Target, a bacterial HIT family protein: MNDCIFCRIASGSVDPDLTVYEDAHVFIQISLHQKTGNRGHLLVIPKQHVANLFESPDELDAPLFSAIRRASTAVKKAFAADGIQIRQNNEAAAGQDVFHLHFHVIPRYHEDAFDRSHYELVPEEDRRNLADRINGHIH

Starting design, an 86-residue minibinder: MTEKEKLKEILKALLESLEKEIYQPPTKETGLYYIEKAKELLSEEEMREFLKKLKALYEKAKEIYPDYFSYGGGKEVIKAINEALQ

Backbone model:
């Protein structure tokens, strides 16, 4: 839909300066908002517009899971993460605020402050630096 | 970088994302946090300017991505900005 930011990115009508991987089915982008101690937070997003997990067709299962593994592996290596958190929300009650299926891939560290930190917009220079580090590990 | 300088850089980054039409204003929790920090770290004049610009970003998101605005708590953030500006 034209009021969906992820659809605009997938179609190329919005600058994909955040995209670190793309194939026929999915794209992986740097999250605009990240917690300061957990930089390297990626989003794995199908190009096809589906609102949530329940609307996702079976043919997206393998491309999405493969992309989630690719993103997780890249982030773990690039940022020396102690662990990887994967989060996906379905519907407003569960915290969904963009109604296009997307998976958060978040680097975690032993005793990090993630749960008591705030999300912040990542400045453009920092996003380019993050992209450079991730690109070395995601292809 | 001081906390005040960081806050100003965040606003600059939000305005740049608007110009590139990659609008993702902060979520409700983060938006309310920025209001609190502007009140804490900025002079009255600077705070008012910051909050007016932050409000404009939410108003633009409401126009372009109404579902994101609604379910991301944009209404509540705008209300809090208006209260702080009174």

The site is made largely of target loops. The binder's first two helices lie against target His118 to Leu121, the loop between them reaches target Ile5, Val14 and His33, and the fourth helix meets target Ala92 and Asp97 to Phe99. Several target acids, including Asp3, Asp97 and Glu120, sit among these packing surfaces.

All structures and binding outcomes here are computed predictions, with no affinity measurement behind them. Each step mutates the reference, meaning the best design so far, and its mutations carry forward only if the variant becomes the new reference.

## Step 1: E9L/I22T/P26K

Binder Glu9 has no steady partner, while Ile22 rests on target Val14 and Pro26 on target His33. Predicted affinity falls sharply. The variant has no reliable placement on the target; disturbed loop packing is a plausible cause, though the mutations cannot be separated.

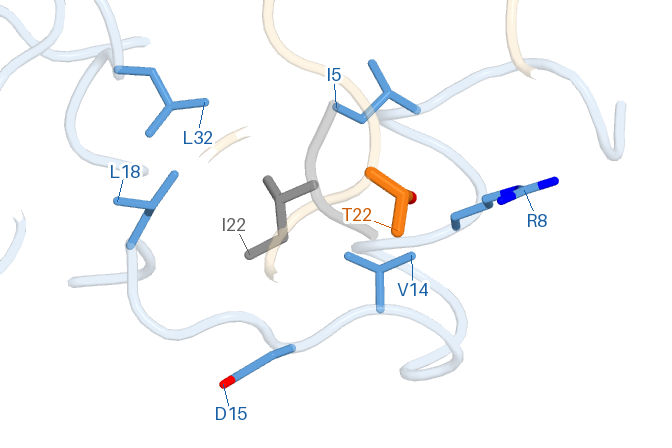
I22T near target Ile5, Val14 and Leu32, with the old side chain gray, the new one orange and target residues blue. Throughout, dashed lines are the polar contacts of just the one model drawn; the discussion ignores those that don't recur across predictions.

## Step 2: K6M/Y23V

Binder Lys6 forms a salt bridge with target Glu120, and Tyr23 grazes target Ile5. The variant comes out far behind in the prediction, without a dependable binding mode. Methionine cannot keep the charge pair, and a branched valine may alter the loop's shape.

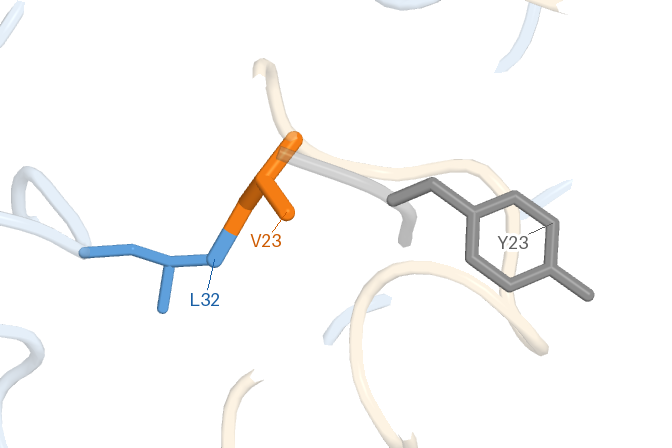
Y23V beside target Leu32.

## Step 3: P26N/I64V/Y65I

Binder Pro26 lies against target His33, Ile64 brushes target Asp3 and Arg8, and Tyr65 covers target Asp3, Ile5 and Arg8. The modelled interaction gets stronger, and this variant becomes the reference.

The binder shifts on the site. Its Asn26 meets target His33 and Tyr119 and makes a backbone hydrogen bond to target Asp97, while Val64 and Ile65 retain only target Asp3. Binder Pro25 gains target Phe6 and Leu43, and Gln24 bonds to the backbone of target Leu32. Better seating of the loop probably outweighs the losses, which include the salt bridge from binder Lys6.

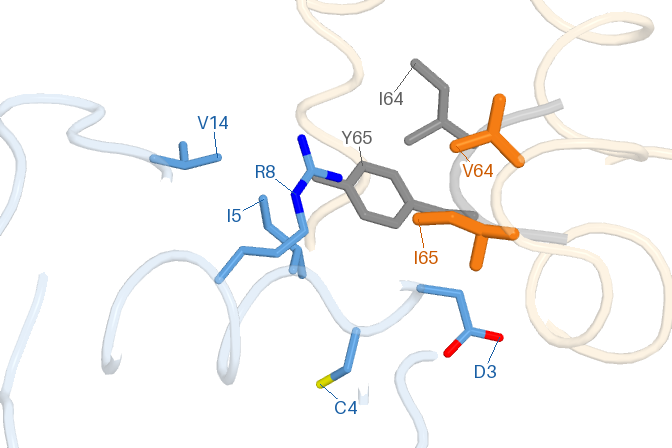
I64V/Y65I near target Asp3, Ile5 and Arg8.

## Step 4: Y33F/D67T/Y68Q

Binder Tyr33 leans on target His118 and Glu120, Asp67 sits near the like-charged target Asp3, and Tyr68 just reaches target Asp97. The result is a much poorer predicted binder.

Locally, little looks amiss: binder Phe33 keeps both partners, Thr67 hydrogen-bonds to target Asp3, and Gln68 meets target Val98. However, binder Gln24 and Pro25 lose the contacts gained in step 3, which may matter more.

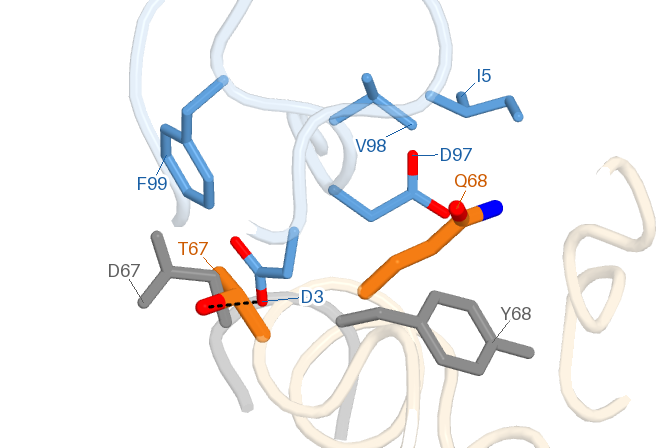
D67T/Y68Q with target Asp3, Asp97, Val98 and Phe99.

## Step 5: I22R/G72R

Binder Ile22 lightly touches target Ile5 and Leu32, as Gly72 does target Asp97. The modelled interaction becomes far weaker, and no convincing complex emerges. Such slight contacts do not explain the loss, although two long, charged side chains may be hard to accommodate.

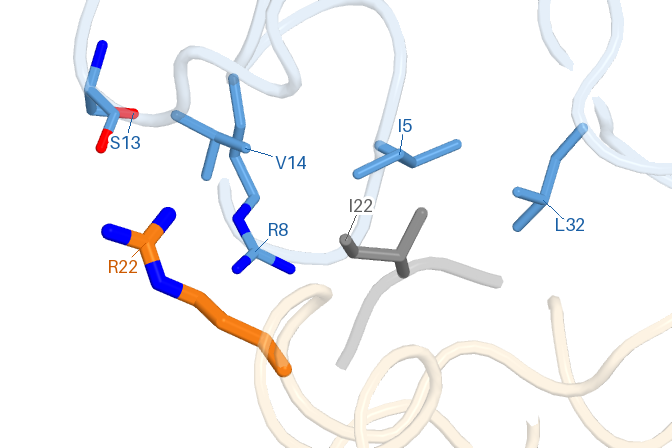
I22R among target Ile5, Arg8, Val14 and Leu32.

## Step 6: E16Q/N26P/Y71E

Binder Glu16 has no lasting contact, Asn26 engages target His33, Asp97 and Tyr119, and Tyr71 rests on target Ala92 and Phe99. Predicted affinity drops steeply, leaving the binder's position uncertain. Restoring proline removes a backbone NH, possibly the donor to target Asp97, and glutamate brings charge to a nonpolar patch. Either could contribute.

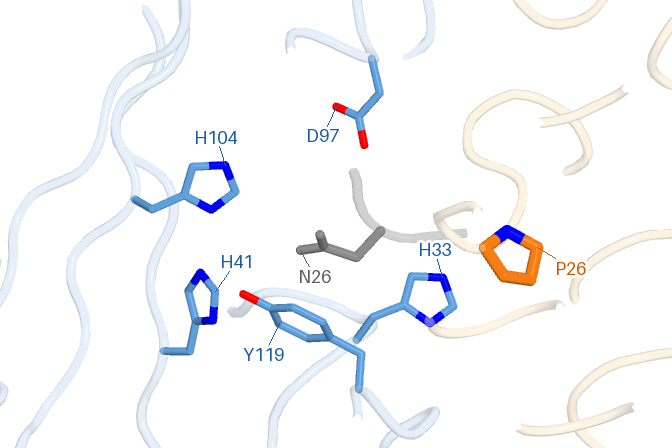
N26P near target His33, Asp97 and Tyr119.

## Step 7: T30H/Y33Q/G72D

Binder Thr30 hydrogen-bonds to target His33 and also fits against target Glu120 and Leu121. Binder Tyr33 contacts target His118 and Glu120, and Gly72 skims target Asp97. This variant is expected to be a much weaker binder and cannot be placed reliably. Histidine may be too large for the threonine's space, and the new aspartate may repel target Asp97.

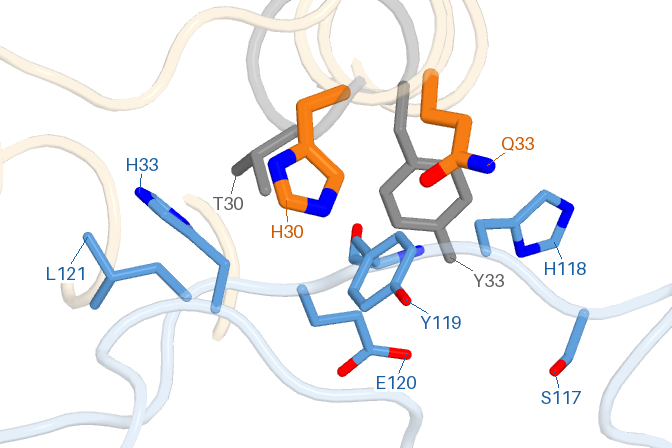
T30H/Y33Q with target His33, His118, Glu120 and Leu121.

## Step 8: P25K/T30M/Y34R

Binder Pro25 nestles among target Phe6, Leu43, Val98, His102 and His104. Binder Thr30 bonds to target His33, while Tyr34 lies on target Glu120 and bonds to the backbone of target Leu121. The prediction puts the variant far behind, with no settled arrangement. Burying lysine in the proline's largely nonpolar pocket is probably costly, and methionine lacks the threonine hydroxyl.

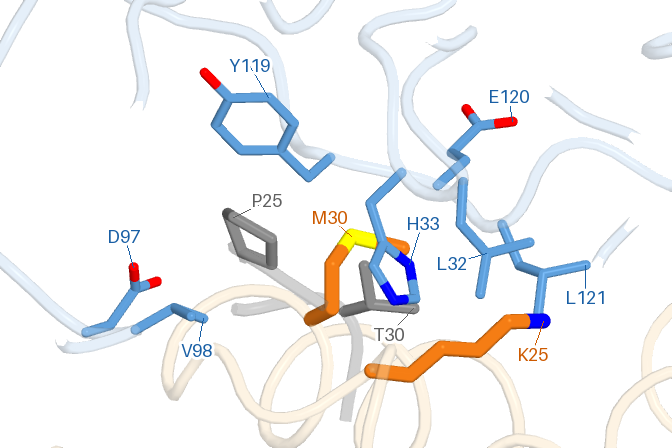
P25K/T30M near target His33, Val98 and Leu121.

## Step 9: A13L/Y33L

Binder Ala13 only grazes target Leu121, whereas Tyr33 sits against target His118 and Glu120. Predicted affinity falls, though less severely than in the preceding steps.

Binder Leu13 reaches target Pro123, but Leu33 makes only glancing contact with target Tyr119 and Glu120, and binder Thr30 loses target Leu121. Leucine may cover this surface less well than a flat ring.

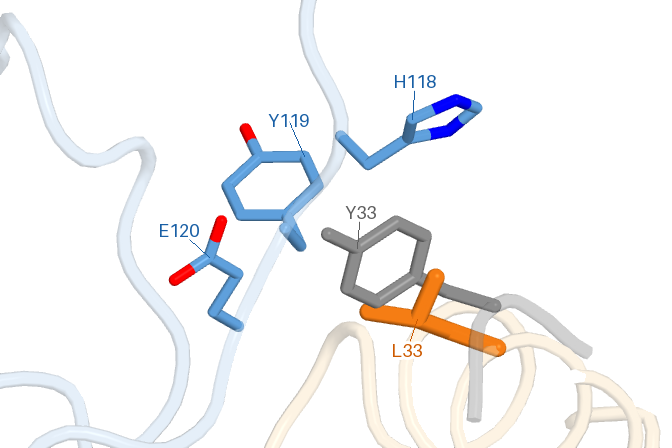
Y33L beside target His118, Tyr119 and Glu120.

## Step 10: Q24I/Y33I

Binder Gln24 touches target Leu32 and hydrogen-bonds to its backbone; Tyr33 covers target His118 and Glu120. The modelled interaction weakens greatly, and no trustworthy complex results. The variant gives up both a polar loop residue and an aromatic contact, and either might be responsible.

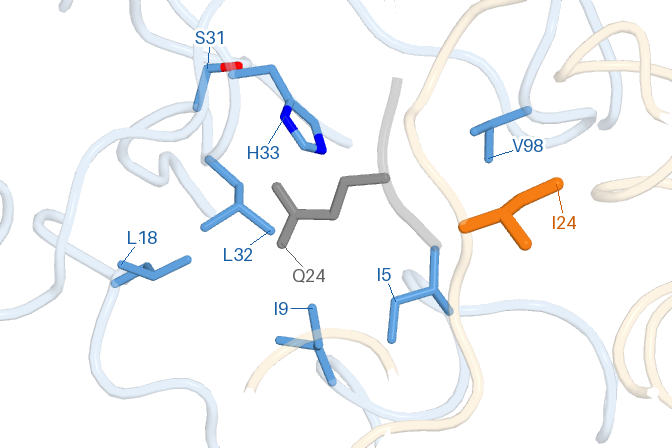
Q24I among target Ile5, Leu32 and His33.

## Step 11: Q24L/N26S/Y34F

All three binder residues make hydrogen bonds: Gln24 to target Leu32, Asn26 to target Asp97 and Tyr34 to target Leu121. A far poorer predicted binder results, with its placement unresolved. Phenylalanine lacks the hydroxyl that presumably bonds to the target backbone, and serine may fill less space than asparagine.

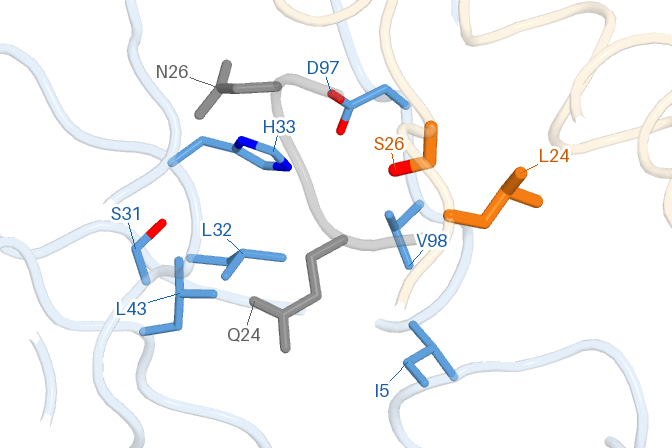
Q24L/N26S near target Leu32, His33 and Asp97.

## Step 12: E29R/T30L/Y33K

Binder Glu29 rests on target Tyr119, close to the like charge of target Asp97. Binder Thr30 bonds to target His33, and Tyr33 meets target His118 and Glu120. Predicted affinity falls a long way, and no clear binding mode remains. Positive charges might seem suited to the nearby acids, but any benefit apparently cannot offset losing the hydroxyl and the ring.

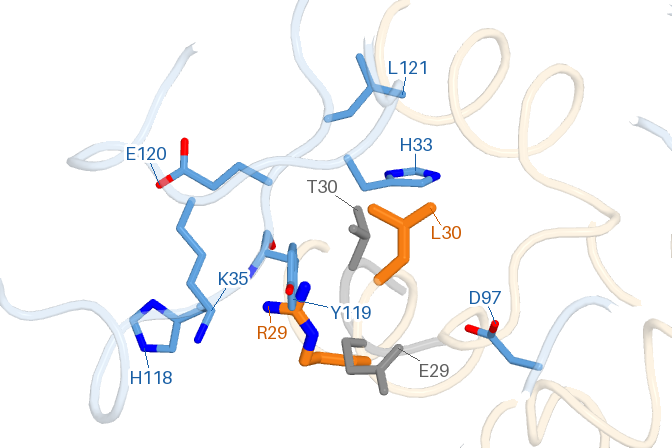
E29R/T30L with target His33, Asp97, Tyr119 and Glu120.

## Step 13: Y33R/Y34V/Y71F

Binder Tyr33 and Tyr34 together cover target His118, Glu120 and Leu121, while Tyr71 contacts target Ala92 and Phe99. The variant lands far behind in the prediction and has no dependable position. Removing two adjacent rings seems a likelier cause than the conservative Y71F, though nothing isolates it.

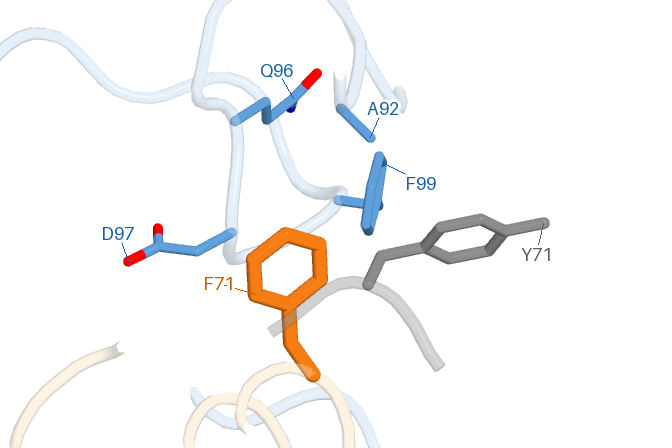
Y71F near target Ala92, Gln96, Asp97 and Phe99.

## Step 14: S17G/E21K/Y71G

Binder Ser17 brushes target Leu32 and Leu121, Glu21 forms a salt bridge with target Arg8, and Tyr71 lies on target Ala92 and Phe99. Much weaker binding is expected.

Binder Gly17 has no steady partner, Lys21 loses the salt bridge, and Gly71 scarcely reaches target Phe99. Binder Tyr34 also loses its hydrogen bond. A new salt bridge from binder Lys20 to target Glu124 seems insufficient compensation.

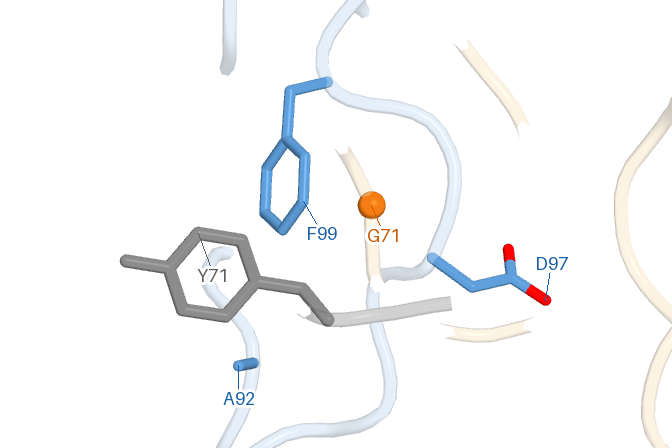
Y71G beside target Ala92, Asp97 and Phe99.

## Step 15: Q24M/N26S/Y33N

Binder Gln24 engages target Leu32, Asn26 meets target His33, Asp97 and Tyr119, and Tyr33 leans on target His118 and Glu120. The modelled interaction gets much weaker, with no credible complex. Smaller residues at binder positions 26 and 33 may sacrifice packing, and methionine may fit position 24 poorly.

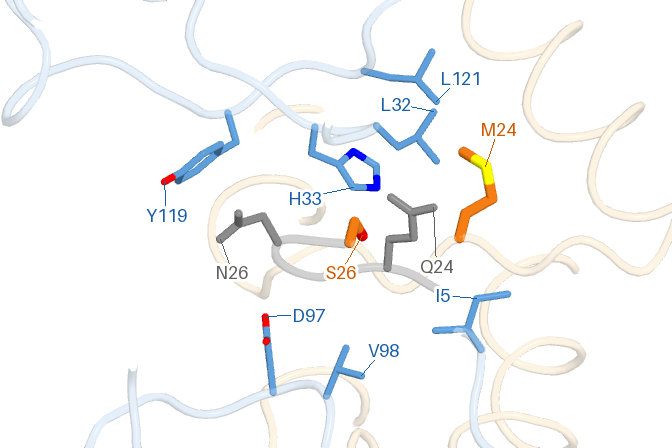
Q24M/N26S with target Leu32, His33, Asp97 and Tyr119.

## Step 16: Q24T/E29D

Binder Gln24 hydrogen-bonds to the backbone of target Leu32, and Glu29 touches target Tyr119 while lying near target Asp97. Predicted affinity rises sharply, making this the new reference.

Binder Thr24 now sits against target Ile5, and Ile22 regains target Val14. Binder Asp29 keeps target Tyr119 without the close approach to target Asp97, so the shorter acid may relieve repulsion. The glutamine's hydrogen bond appears dispensable, and a small polar residue may suit the loop, but neither mutation can take sole credit.

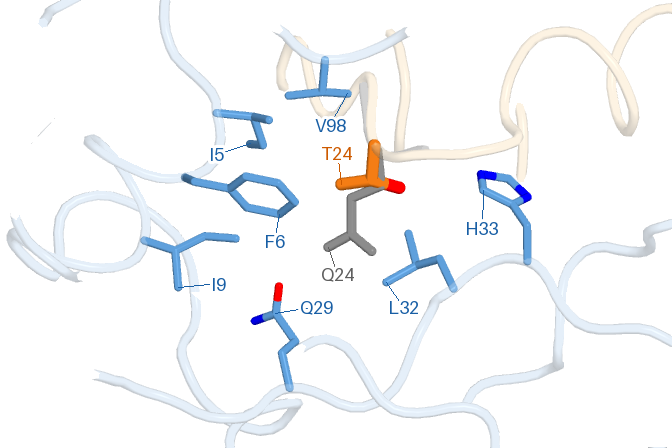
Q24T among target Ile5, Phe6, Leu32 and His33.

## Step 17: L14Y/Y68W/Y71H

Binder Leu14 and Tyr68 make marginal contact with target Leu121 and Asp97, respectively, and binder Tyr71 rests on target Ala92 and Phe99. The variant comes out ahead in the prediction and becomes the reference.

Binder Tyr14 reaches target His33, Trp68 hydrogen-bonds to the backbone of target Asp97, and His71 keeps both of the tyrosine's partners. Binder Ile10 also gains target Pro123. The improvement plausibly comes from making marginal positions useful while retaining a ring against target Phe99.

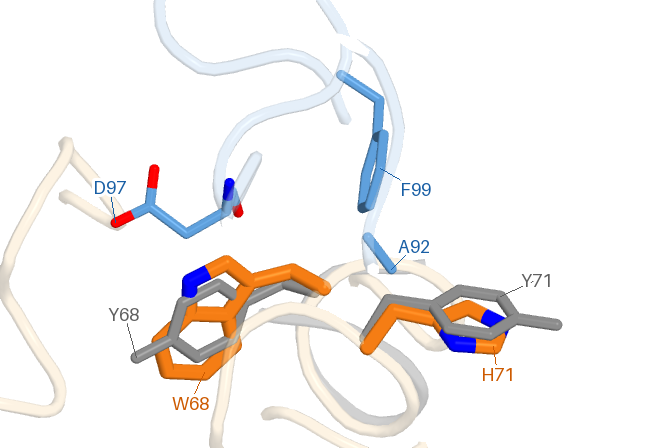
Y68W/Y71H near target Ala92, Asp97 and Phe99.

## The resulting design and the target's preferences

The best predicted binder overall carries L14Y/Q24T/P26N/E29D/I64V/Y65I/Y68W/Y71H, from steps 3, 16 and 17. It comes out far ahead of the start, with a confidently modelled interface.

Final design: MTEKEKLKEILKAYLESLEKEIYTPNTKDTGLYYIEKAKELLSEEEMREFLKKLKALYEKAKEVIPDWFSHGGGKEVIKAINEALQ

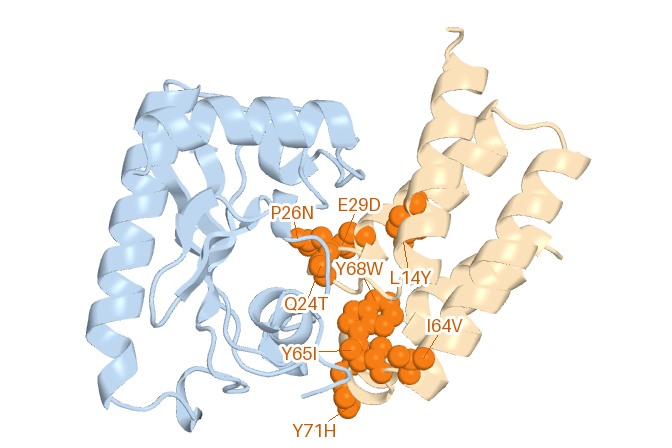
The final complex, with the target pale blue, the binder pale orange and side chains that differ from the start as orange spheres.

Because mutations always come in groups, preferences at single positions are inferences. The predictions favor a closely seated binder loop: compact Thr24 against target Ile5, nonpolar Pro25 in the pocket of target Phe6, Leu43, Val98, His102 and His104, and Asn26 against target His33 and Tyr119, its backbone bonded to target Asp97.

In the binder's second helix, they favor a short Asp29 on target Tyr119, a small hydroxyl-bearing Thr30 at target His33, and tyrosines at 33 and 34 along target His118, Glu120 and Leu121. Rings with polar groups complete the interface: binder Tyr14 on target His33, Trp68 at the backbone of target Asp97, and His71 on target Ala92 and Phe99.

The predictions disfavor variants that put charge in the proline's pocket, enlarge binder position 30, place a larger nonpolar residue at 24, or remove the rings at 33, 34 or 71. Despite the target's acids, every variant that introduces lysine or arginine falls behind, suggesting that close fit and well-placed hydrogen bonds count for more here than added positive charge.